# Designing an antibody Fv against an XRE family transcriptional regulator

Target, an XRE family transcriptional regulator or one domain of it: MSGEESTRLARALIEFREAEGISERELARRTWLSEATIRTFERDRGDLPTPTVARSFEEVLGWAPGSIKTAPSEAMGREASADSPMDLE

Starting Fv, numbered sequentially along its heavy (HC) and light (LC) chains: VH: EVQLQQSGTVLARPGTSVKMSCKASGYTFTFYIAHWVKQRPGQGLEWIGSIYPFSGETNYKQKFKGKAKLTAVTSASTAYMEVNSLTNEDSAVYYCTRIDQSRGIDYWGQGTLVTVSA VL: DIQMTQTTSSLSASLGDRVTIGCRASQDFDDHYNWYQQKPDGAVRLLIYYVDELESGVPSRFSGSGSGTHFSLTISNLEQEDIGTYFCHQMDPDSSTFGSGTKLEIK

Structure prediction before any mutation:
């Protein structure tokens, strides 16, 4: 998968923590994720988060859903997604 | 005001299926993961699974894989759960919930009572 | 398998008492532990998140403490409205585990 996308996420998380003056533990607290998970994405091993992990990061960063590229966990229940322009309703 | 309005009581026969709904209002439905929780009479709370309406991603507790199916219709701000092959063990109150990514489950629906009897 | 253990299944106390309900996690989840109250009519609400953070609108007589795998909920100055069942809870974005619950009754 693209290392550019995983690098972009890692940089964003580190820059956010440094700008806020917070630890990895505090970021873990704010995202409802483990410290190990925070380190995994900050160390940039080339992996992309699942959509739900990405949502935790997007929320803390103040980013819209879909801003972070994701990898599916186990892709089921596709009907949950909107499939028309009416998503704007 | 955040609300999760669940569908009404179901009386069902063994071997059939039930599909229940959870209509969200007061927030942007696609921004929040939803969890479904089962409670049998006199028992505690048991997690069934989750759905993220934005992506359609679902996750299930192992015992509910193939038993429960979670879906969402984003244009209607409504999550659904279908439980198939009903037995007496499926008689329970089923809750839908909203997940805040910093606080956990912050809102609960009122529950849907399902009673399975011959 | 993740387990959340509440060793006390029921507890009776008098109005005005201070009560403490314990919970133990089968492994350390970085303090991602919540407490929920279920009223006798079935309504459930969040009381405490992240071990000791009080949810908005919850009376200050509720408090949480602990770390690692051992934590507790304390109710000071018990009131009639505090009757219900209290569940400890752990989750991550994709899964959730509840304790078995502690039913609180007033003598």
């Amino acid at each position: 998968m693209s290392g550019e996308e995983s690098t972009r996420l890692a940089r964003a998380l580190i820059e956010f923590r440094e700008a806020e003056g917070i630890s990895e533990r505090e970021l873990a607290r704010r995202t409802w994720l483990s410290e190990a998970t925070i380190r995994t994405f900050e160390r940039d091993r080339g992996d992309l988060p699942t959509p739900t992990v990405a949502r935790s990061f997007e929320e803390v960063l103040g980013w819209a859903p879909g801003s972070i590229k994701t990898a599916p966990s186990e892709a089921m229940g596709r009907e949950a997604s909107a499939d028309s322009p009416m998503d704007l309703e | 005001e955040v609300q999760l309005q669940q569908s009404g009581t179901v009386l069902a026969r063994p071997g059939t299926s039930v599909k229940m709904s959870c209509k969200a209002s007061g927030y942007t439905f696609t921004f929040y993961i939803a969890h479904w929780v089962k409670q049998r009479p006199g028992q505690g709370l048991e997690w069934i699974g989750s759905i993220y309406p934005f992506s359609g991603e679902t996750n299930y507790k192992q015992k509910f894989k193939g038993k429960a199916k979670l879906t969402a219709v984003t244009s209607a701000s409504t999550a659904y759960m279908e439980v198939n092959s009903l037995t007496n063990e499926d008689s329970a109150v089923y809750y839908c919930t909203r997940i805040d990514q910093s606080r956990g489950i912050d809102y609960w629906g009122q529950g849907t009572l399902v009673t399975v009897s011959a | 398998d993740i387990q959340m253990t509440q060793t006390t299944s029921s507890l009776s106390a008098s109005l005005g008492d201070r009560v403490t309900i314990g919970c133990r996690a089968s492994q350390d989840f970085d303090d991602h532990y919540n407490w929920y109250q279920q009223k006798p009519d079935g309504a459930v609400r969040l009381l405490i998140y992240y071990v000791d953070e009080l949810e908005s609108g919850v009376p200050s007589r509720f408090s949480g403490s602990g770390s690692g795998t051992h934590f507790s909920l304390t109710i000071s100055n018990l009131e009639q409205e505090d009757i219900g069942t209290y569940f400890c809870h752990q989750m991550d974005p994709d899964s959730s585990t509840f304790g078995s619950g502690t039913k609180l009754e007033i003598k």

Nothing here is measured: all structures and effects on binding are a model's predictions.

## Mutant 1

HC Phe31 touches the target's Arg55 and Pro65, HC Gln101 its Trp32, Ser56 and Glu59, and HC Arg103 grazes Trp32. What does HC Phe31Tyr/Gln101Thr/Arg103Lys do?

Predicted binding is about unchanged, so the starting design remains the incumbent, the best so far. The pose shifts, but these conservative replacements keep much the same partners.

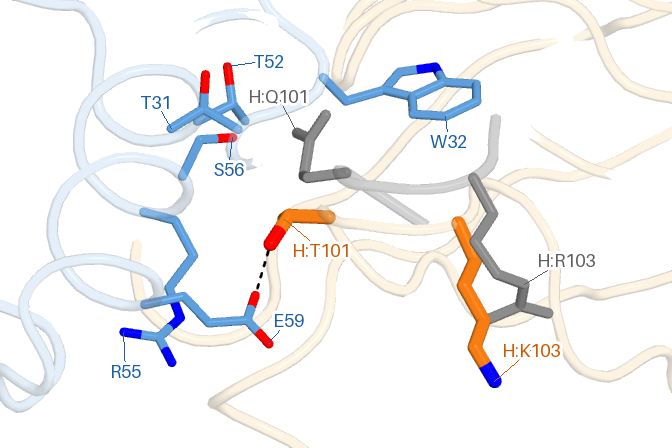
HC Gln101Thr/Arg103Lys near target Trp32, Ser56 and Glu59, with old side chains gray, new ones orange and target residues blue. Only one of the repeated predictions is pictured each time, with dashes for its possible hydrogen bonds; only those that persist from model to model count as bonds in the text.

## Mutant 2

LC Asp31 forms a salt bridge with target Arg25, while HC Asn59 and LC Glu53 lack lasting contacts. How does HC Asn59Asp with LC Asp31Glu/Glu53Asp fare?

It is predicted to bind worse, and no reliable pose emerges. The longer glutamate may misplace the bridging charge, though any of the three could be responsible.

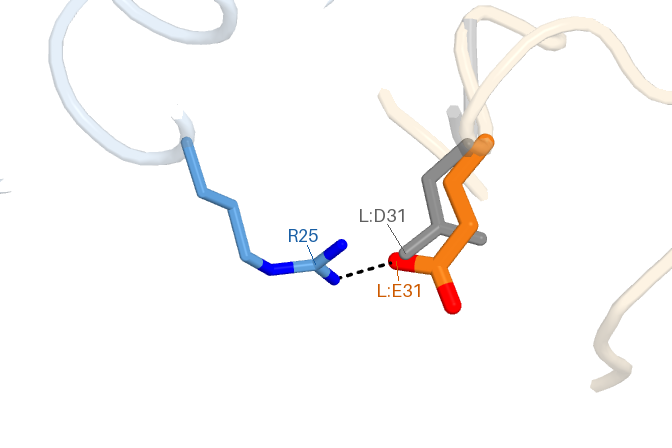
LC Asp31Glu beside target Arg25.

## Mutant 3

In CDR-H2, HC Pro53 has no stable target contact and HC Gly56 brushes the target's Met76 and Gly77. What follows from HC Pro53Leu/Gly56Gln?

The modelled interface deteriorates. The pose moves, and neither new residue engages the target. Proline and glycine may be shaping this loop.

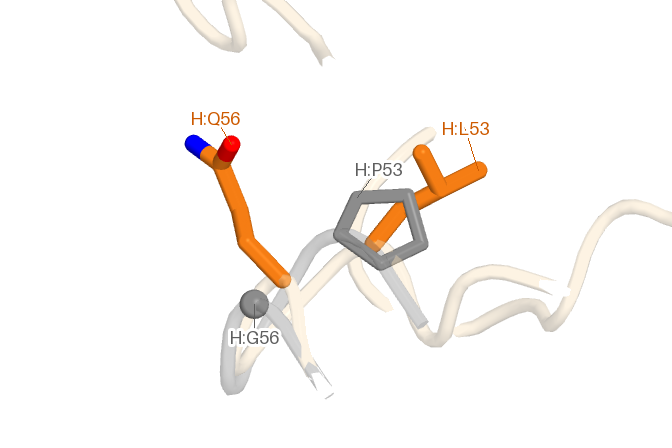
HC Pro53Leu/Gly56Gln, with the old binder laid onto the new pose and no target residue close enough to draw.

## Mutant 4

HC Tyr52 lies against the target's Pro51, Thr52 and Arg55, and LC Tyr50 against its Arg29. What happens with HC Tyr52Arg and LC Tyr50Leu?

This mutant is far less likely to bind, by the model, which cannot place it confidently. Aromatic faces suit arginine neighbours, so losing both rings may be costly, and the added positive charge could repel Arg55.

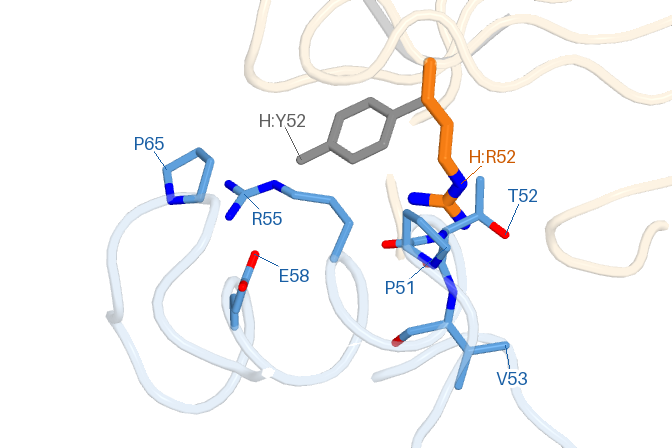
HC Tyr52Arg laid onto the earlier pose, near target Pro51, Thr52 and Arg55.

## Mutant 5

HC Asp100 sits near the like-charged target Glu59, and LC Asp92 skims target Trp32. What is the effect of HC Asp100Ser with LC Asp92Trp?

The modelled interface improves, making this the incumbent. In a shifted pose, LC Trp92 covers target Leu33 and Ser34, while HC Ser100 has no regular partner. Less repulsion, more buried surface, or both could explain the gain.

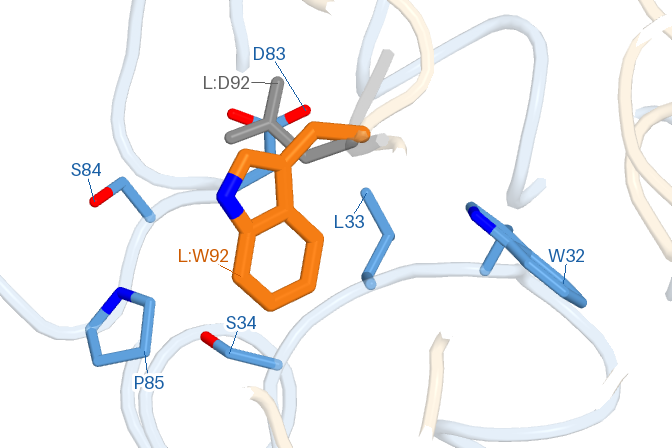
LC Asp92Trp near target Trp32, Leu33 and Ser34, with the old binder laid onto the new pose.

## Mutant 6

HC Glu57 hydrogen-bonds to target Thr52, which LC Asp94 also touches. LC Trp92 covers the target's Leu33 and Ser34, and HC Asn59 is unengaged. How does HC Glu57Val/Asn59Gln with LC Trp92Tyr/Asp94Arg compare?

Predicted binding is much worse. LC Tyr92 touches more of the target, and LC Arg94 pairs with its Glu89. HC Val57, however, cannot keep the bonds to Thr52, which may matter more.

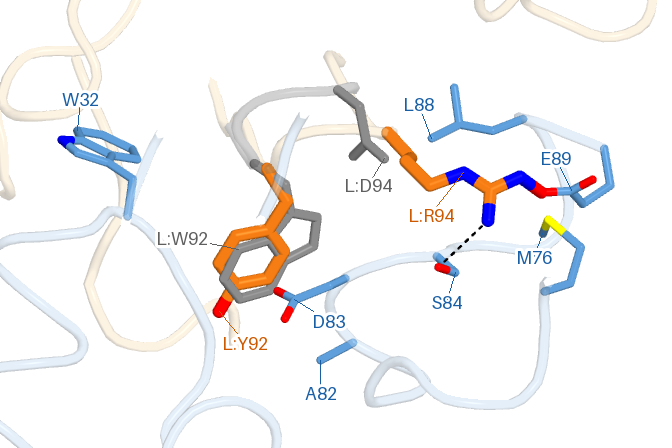
LC Trp92Tyr/Asp94Arg near target Trp32, Ser34, Leu88 and Glu89.

## Mutant 7

HC Tyr52 rests on the target's Pro51 and Arg55. LC His32 and Pro93 meet its Trp32 and Leu33, and LC Tyr33 grazes Trp32. What comes of HC Tyr52Trp with LC His32Gly/Tyr33Ile/Pro93Tyr?

The modelled interface deteriorates sharply, leaving no trustworthy pose. Glycine may leave a gap and the larger rings may crowd their sites, but these effects cannot be separated.

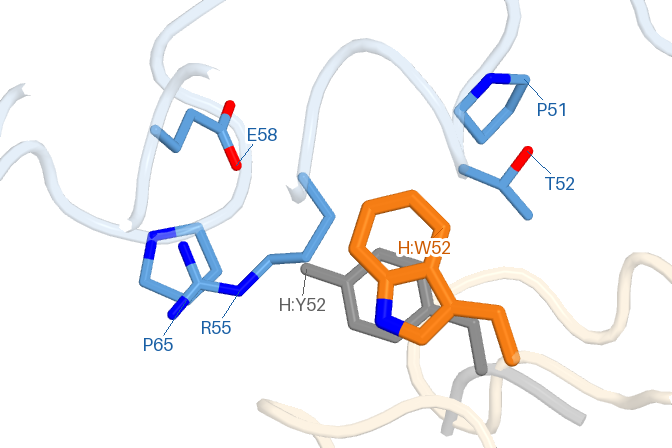
HC Tyr52Trp near target Pro51, Thr52 and Arg55.

## Mutant 8

In the incumbent, HC Gln101 leans on target Glu59, and LC Trp92 on target Leu33 and Ser34. What does HC Gln101His with LC Trp92Thr do?

By the model, it is less likely to bind. HC His101 adds contacts with the target's Trp32 and Ser56, but LC Thr92 only brushes Trp32. Losing the broad indole ring plausibly contributes.

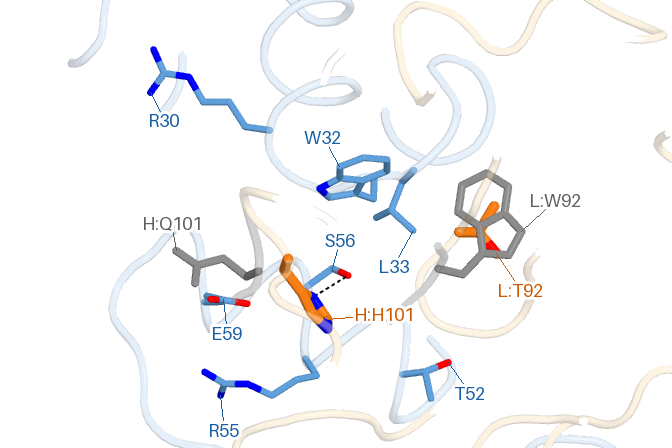
HC Gln101His and LC Trp92Thr near target Trp32, Leu33, Ser56 and Glu59.

## Mutant 9

LC Asp30 bonds to the target's Arg25 and Glu35 backbone, LC Tyr33 skims its Trp32, and LC Asp94 touches its Thr52. HC Asn59 has no partner. How does HC Asn59Gln with LC Asp30His/Tyr33Phe/Asp94Phe fare?

It is predicted to bind far worse. LC Phe94 still meets Thr52, but LC His30 hardly reaches Arg25, and LC Asp31 loses its salt bridge there too. Arg25 probably needs an acidic partner.

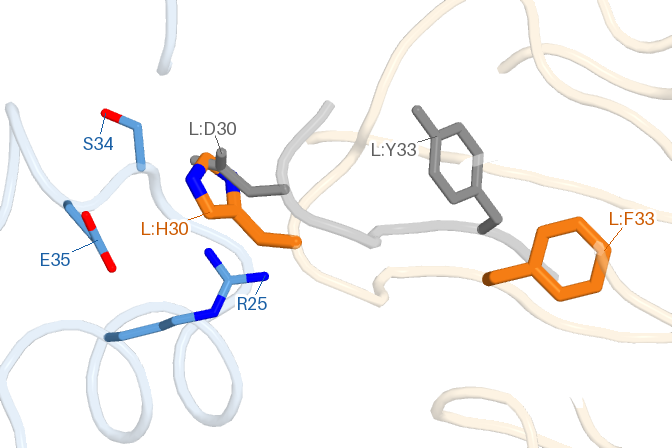
LC Asp30His/Tyr33Phe near target Arg25, Ser34 and Glu35.

## Mutant 10

HC Phe31 meets the target's Arg55 and Pro65, HC Gln101 its Glu59, HC Arg103 faintly its Trp32, and LC Trp92 its Leu33 and Ser34. What happens when HC Phe31Tyr/Gln101Thr/Arg103Lys joins LC Trp92Asp?

The modelled interface deteriorates. HC Thr101 gains hydrogen bonds, but LC Asp92 gives up Leu33 and Ser34. The HC trio was neutral in mutant 1, so the missing tryptophan is the likelier cause.

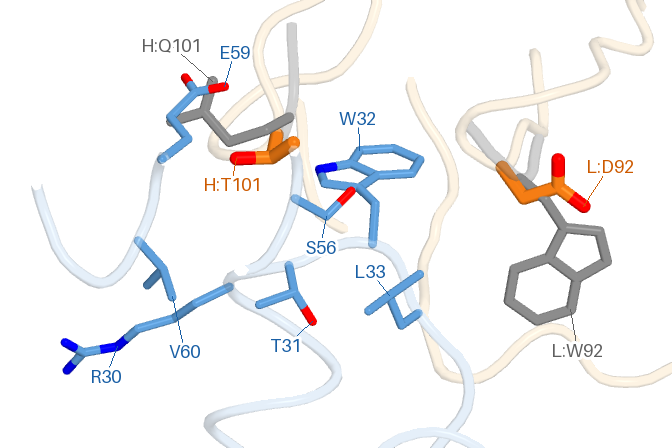
HC Gln101Thr and LC Trp92Asp near target Trp32, Leu33, Ser56 and Glu59.

## Mutant 11

HC Tyr52 contacts the target's Pro51 and Arg55, and LC Asn34 its Trp32. What results from HC Tyr52Gln with LC Asn34Leu?

Binding becomes much less likely, by the model. LC Leu34 retains Trp32, while HC Gln52 keeps Arg55 but loses Pro51. The proline may favor tyrosine's flat ring, although the leucine could share the blame.

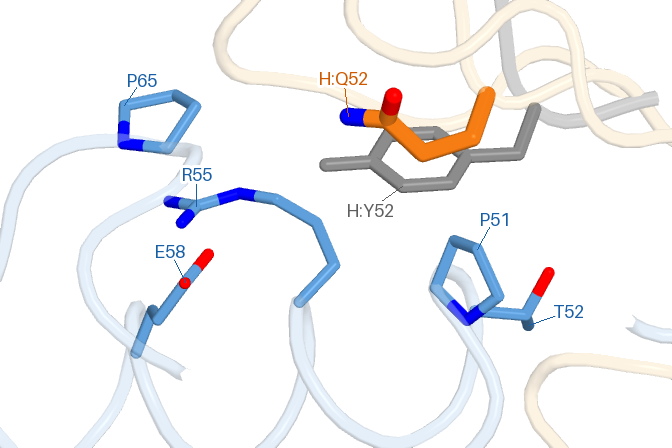
HC Tyr52Gln near target Pro51 and Arg55.

## Mutant 12

LC Asp30 pairs with the target's Arg25, LC Tyr50 lies on its Arg29 and Trp32, and LC Trp92 on its Leu33 and Ser34. HC Arg103 grazes Trp32. What about HC Arg103Phe with LC Asp30Ile/Tyr50Glu/Trp92Lys?

Predicted binding is far worse, and the pose is uncertain. Removing a salt bridge and two aromatic surfaces together probably strips away too much support.

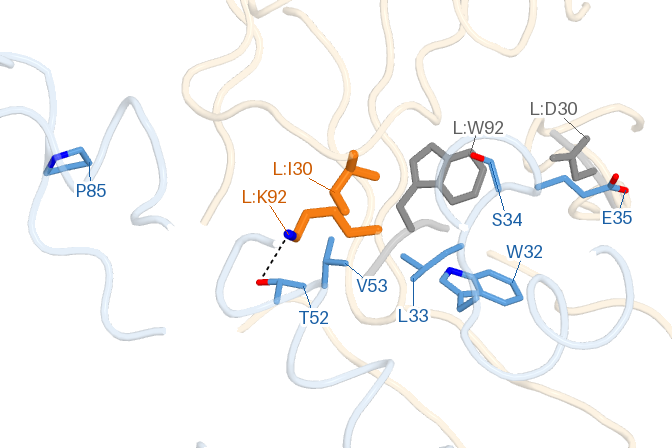
LC Asp30Ile/Trp92Lys near target Trp32, Leu33, Ser34 and Glu35.

## Mutant 13

LC His32 touches the target's Trp32 and bonds to its Leu33 backbone. HC Phe31 meets target Arg55 and Pro65, and HC Arg103 brushes Trp32. How does HC Phe31Tyr/Arg103Lys with LC His32Gln compare?

The mutant is predicted to bind worse. LC Gln32 adds a bond to the target's Ala28 backbone, while LC Asp30 and Met91 each lose a hydrogen bond. These trades do not clearly explain the decline.

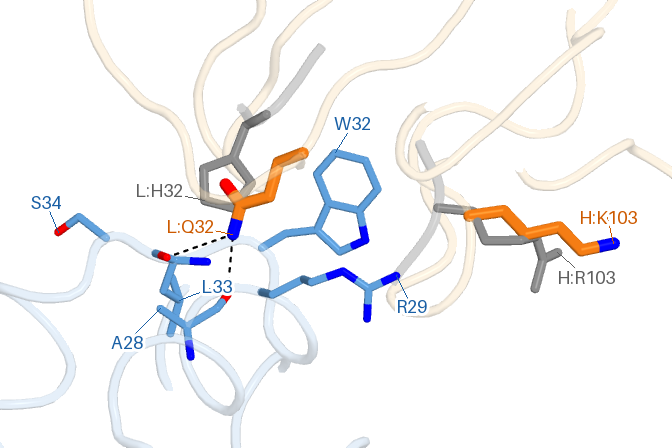
LC His32Gln and HC Arg103Lys near target Ala28, Arg29, Trp32 and Leu33.

## Mutant 14

HC Gln101 touches target Glu59, while LC His32 and Pro93 meet target Trp32 and Leu33. What does HC Gln101Thr with LC His32Gln/Pro93Val do?

This mutant is more likely to bind, by the model, and becomes the incumbent. HC Thr101 nestles against the target's Trp32, Ser56, Glu59 and Val60, and LC Gln32 bonds to its Ala28 and Leu33 backbone. LC Val93 forms a backbone hydrogen bond with Trp32, perhaps using the amide hydrogen that proline lacks. The other two replacements have appeared without a gain, which points to valine or the combination.

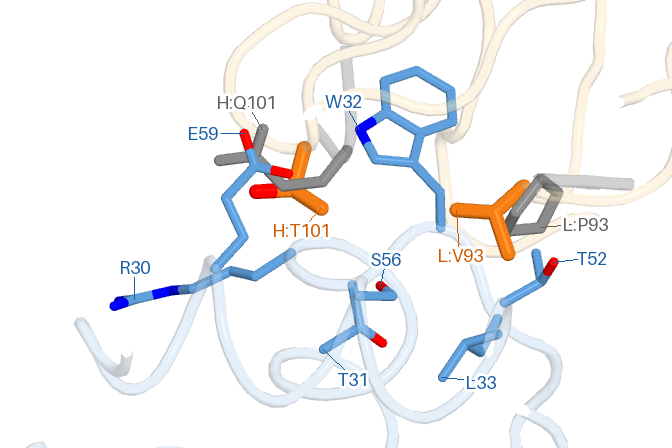
HC Gln101Thr and LC Pro93Val near target Trp32, Thr52, Ser56 and Glu59.

## Mutant 15

HC Phe31 touches the target's Arg55 and Pro65, and HC Ser55 its Pro51. HC Ile99 has no lasting contact, and HC Arg103 skims target Trp32. What follows from HC Phe31Tyr/Ser55Ala/Ile99Phe/Arg103Lys?

The modelled interface improves, and all four replacements enter the incumbent. HC Phe99 now rests against Trp32, while the other three keep their partners. The added aromatic contact is a plausible cause, though it is not tested alone.

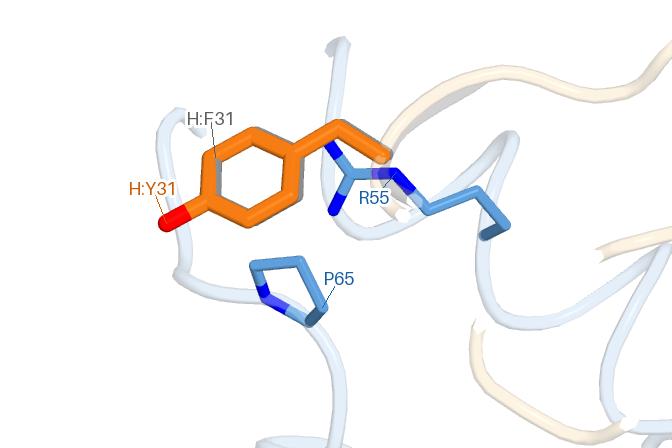
HC Phe31Tyr beside target Arg55 and Pro65.

## Mutant 16

HC Gly104 grazes the target's Trp32, LC Gln32 bonds to its Ala28 and Leu33, and LC Val93 fits against its Leu33, Thr52, Val53 and Ser56. How does HC Gly104Ile with LC Gln32His/Val93Ala fare?

It is predicted to bind worse. HC Ile104 reaches Trp32, but LC His32 drops the Leu33 bond, and LC Ala93 keeps only its backbone bond to Trp32. Valine's branched side chain probably matters as well as its backbone.

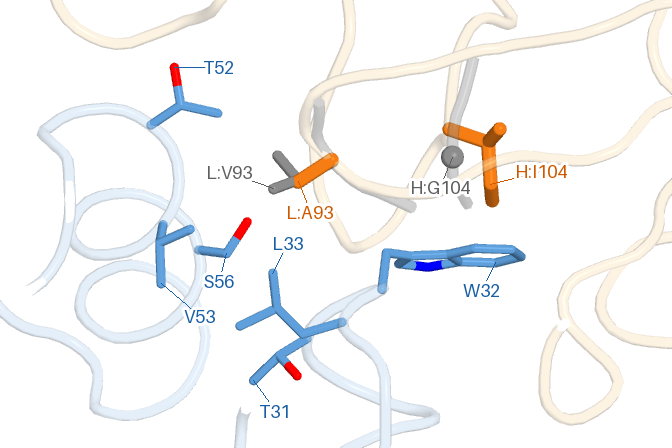
LC Val93Ala and HC Gly104Ile near target Trp32, Leu33, Thr52 and Val53.

## Mutant 17

HC Thr58 brushes the target's Ser73, HC Phe99 touches its Trp32, and HC Thr101 hydrogen-bonds to Trp32 and Glu59. What is the effect of HC Thr58Leu/Phe99Tyr/Thr101Glu?

The model finds binding far less likely and offers no dependable pose. A glutamate beside target Glu59 may be repelled, though the other replacements could contribute.

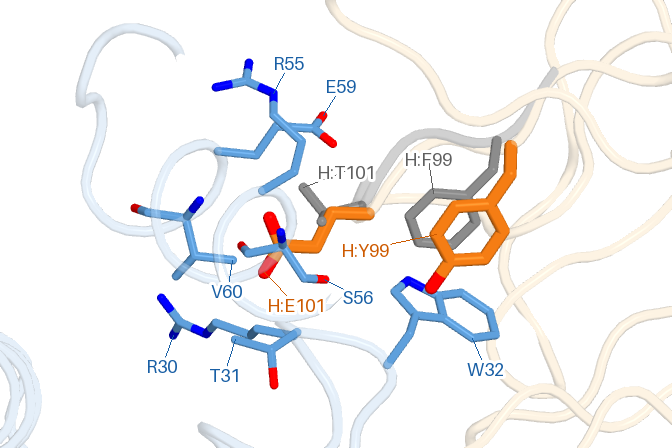
HC Phe99Tyr/Thr101Glu laid onto the earlier pose, near target Trp32, Ser56 and Glu59.

## What this target wants

The best design is mutant 15, which also carries the replacements from mutants 5 and 14. It is predicted to bind far better than the start, with a confidently modelled interface.

Final sequence: VH: EVQLQQSGTVLARPGTSVKMSCKASGYTFTYYIAHWVKQRPGQGLEWIGSIYPFAGETNYKQKFKGKAKLTAVTSASTAYMEVNSLTNEDSAVYYCTRFSTSKGIDYWGQGTLVTVSA VL: DIQMTQTTSSLSASLGDRVTIGCRASQDFDDQYNWYQQKPDGAVRLLIYYVDELESGVPSRFSGSGSGTHFSLTISNLEQEDIGTYFCHQMWVDSSTFGSGTKLEIK

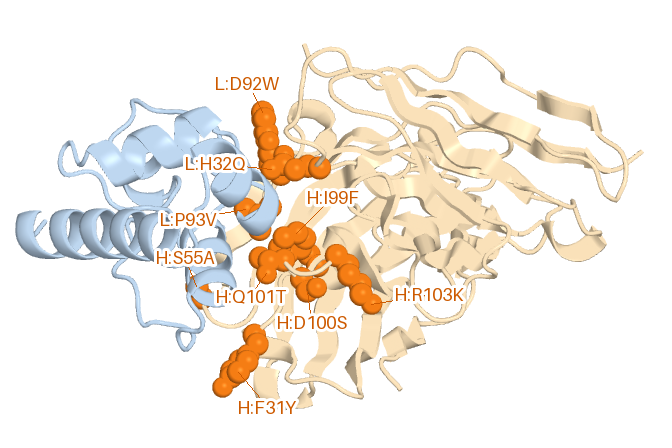
The final complex, with the target pale blue, the binder pale orange and side chains that differ from the start as orange spheres.

The predictions favor enclosing the target's Trp32–Ser34 loop with aromatic and nonpolar side chains: HC Phe99 and LC Tyr50, Met91, Trp92 and Val93. Compact, branched residues suit LC 93, which has a backbone bond to Trp32, and HC 101, where threonine also meets target Glu59. LC Gln32 supplies hydrogen bonds to the target backbone.

Around this core, the predictions favor acids at LC 28 and 30 for target Arg25, and HC Glu57 for target Thr52. The rings of HC Tyr31, Tyr52 and Phe54 cover the target's Pro51, Arg55 and Pro65.

They argue against acids near target Glu59, small or charged residues at LC 92, losing the salt bridges to Arg25, and replacing HC Tyr52 or the CDR-H2 proline and glycine. Every mutant combines several replacements, so each single-position preference remains an inference.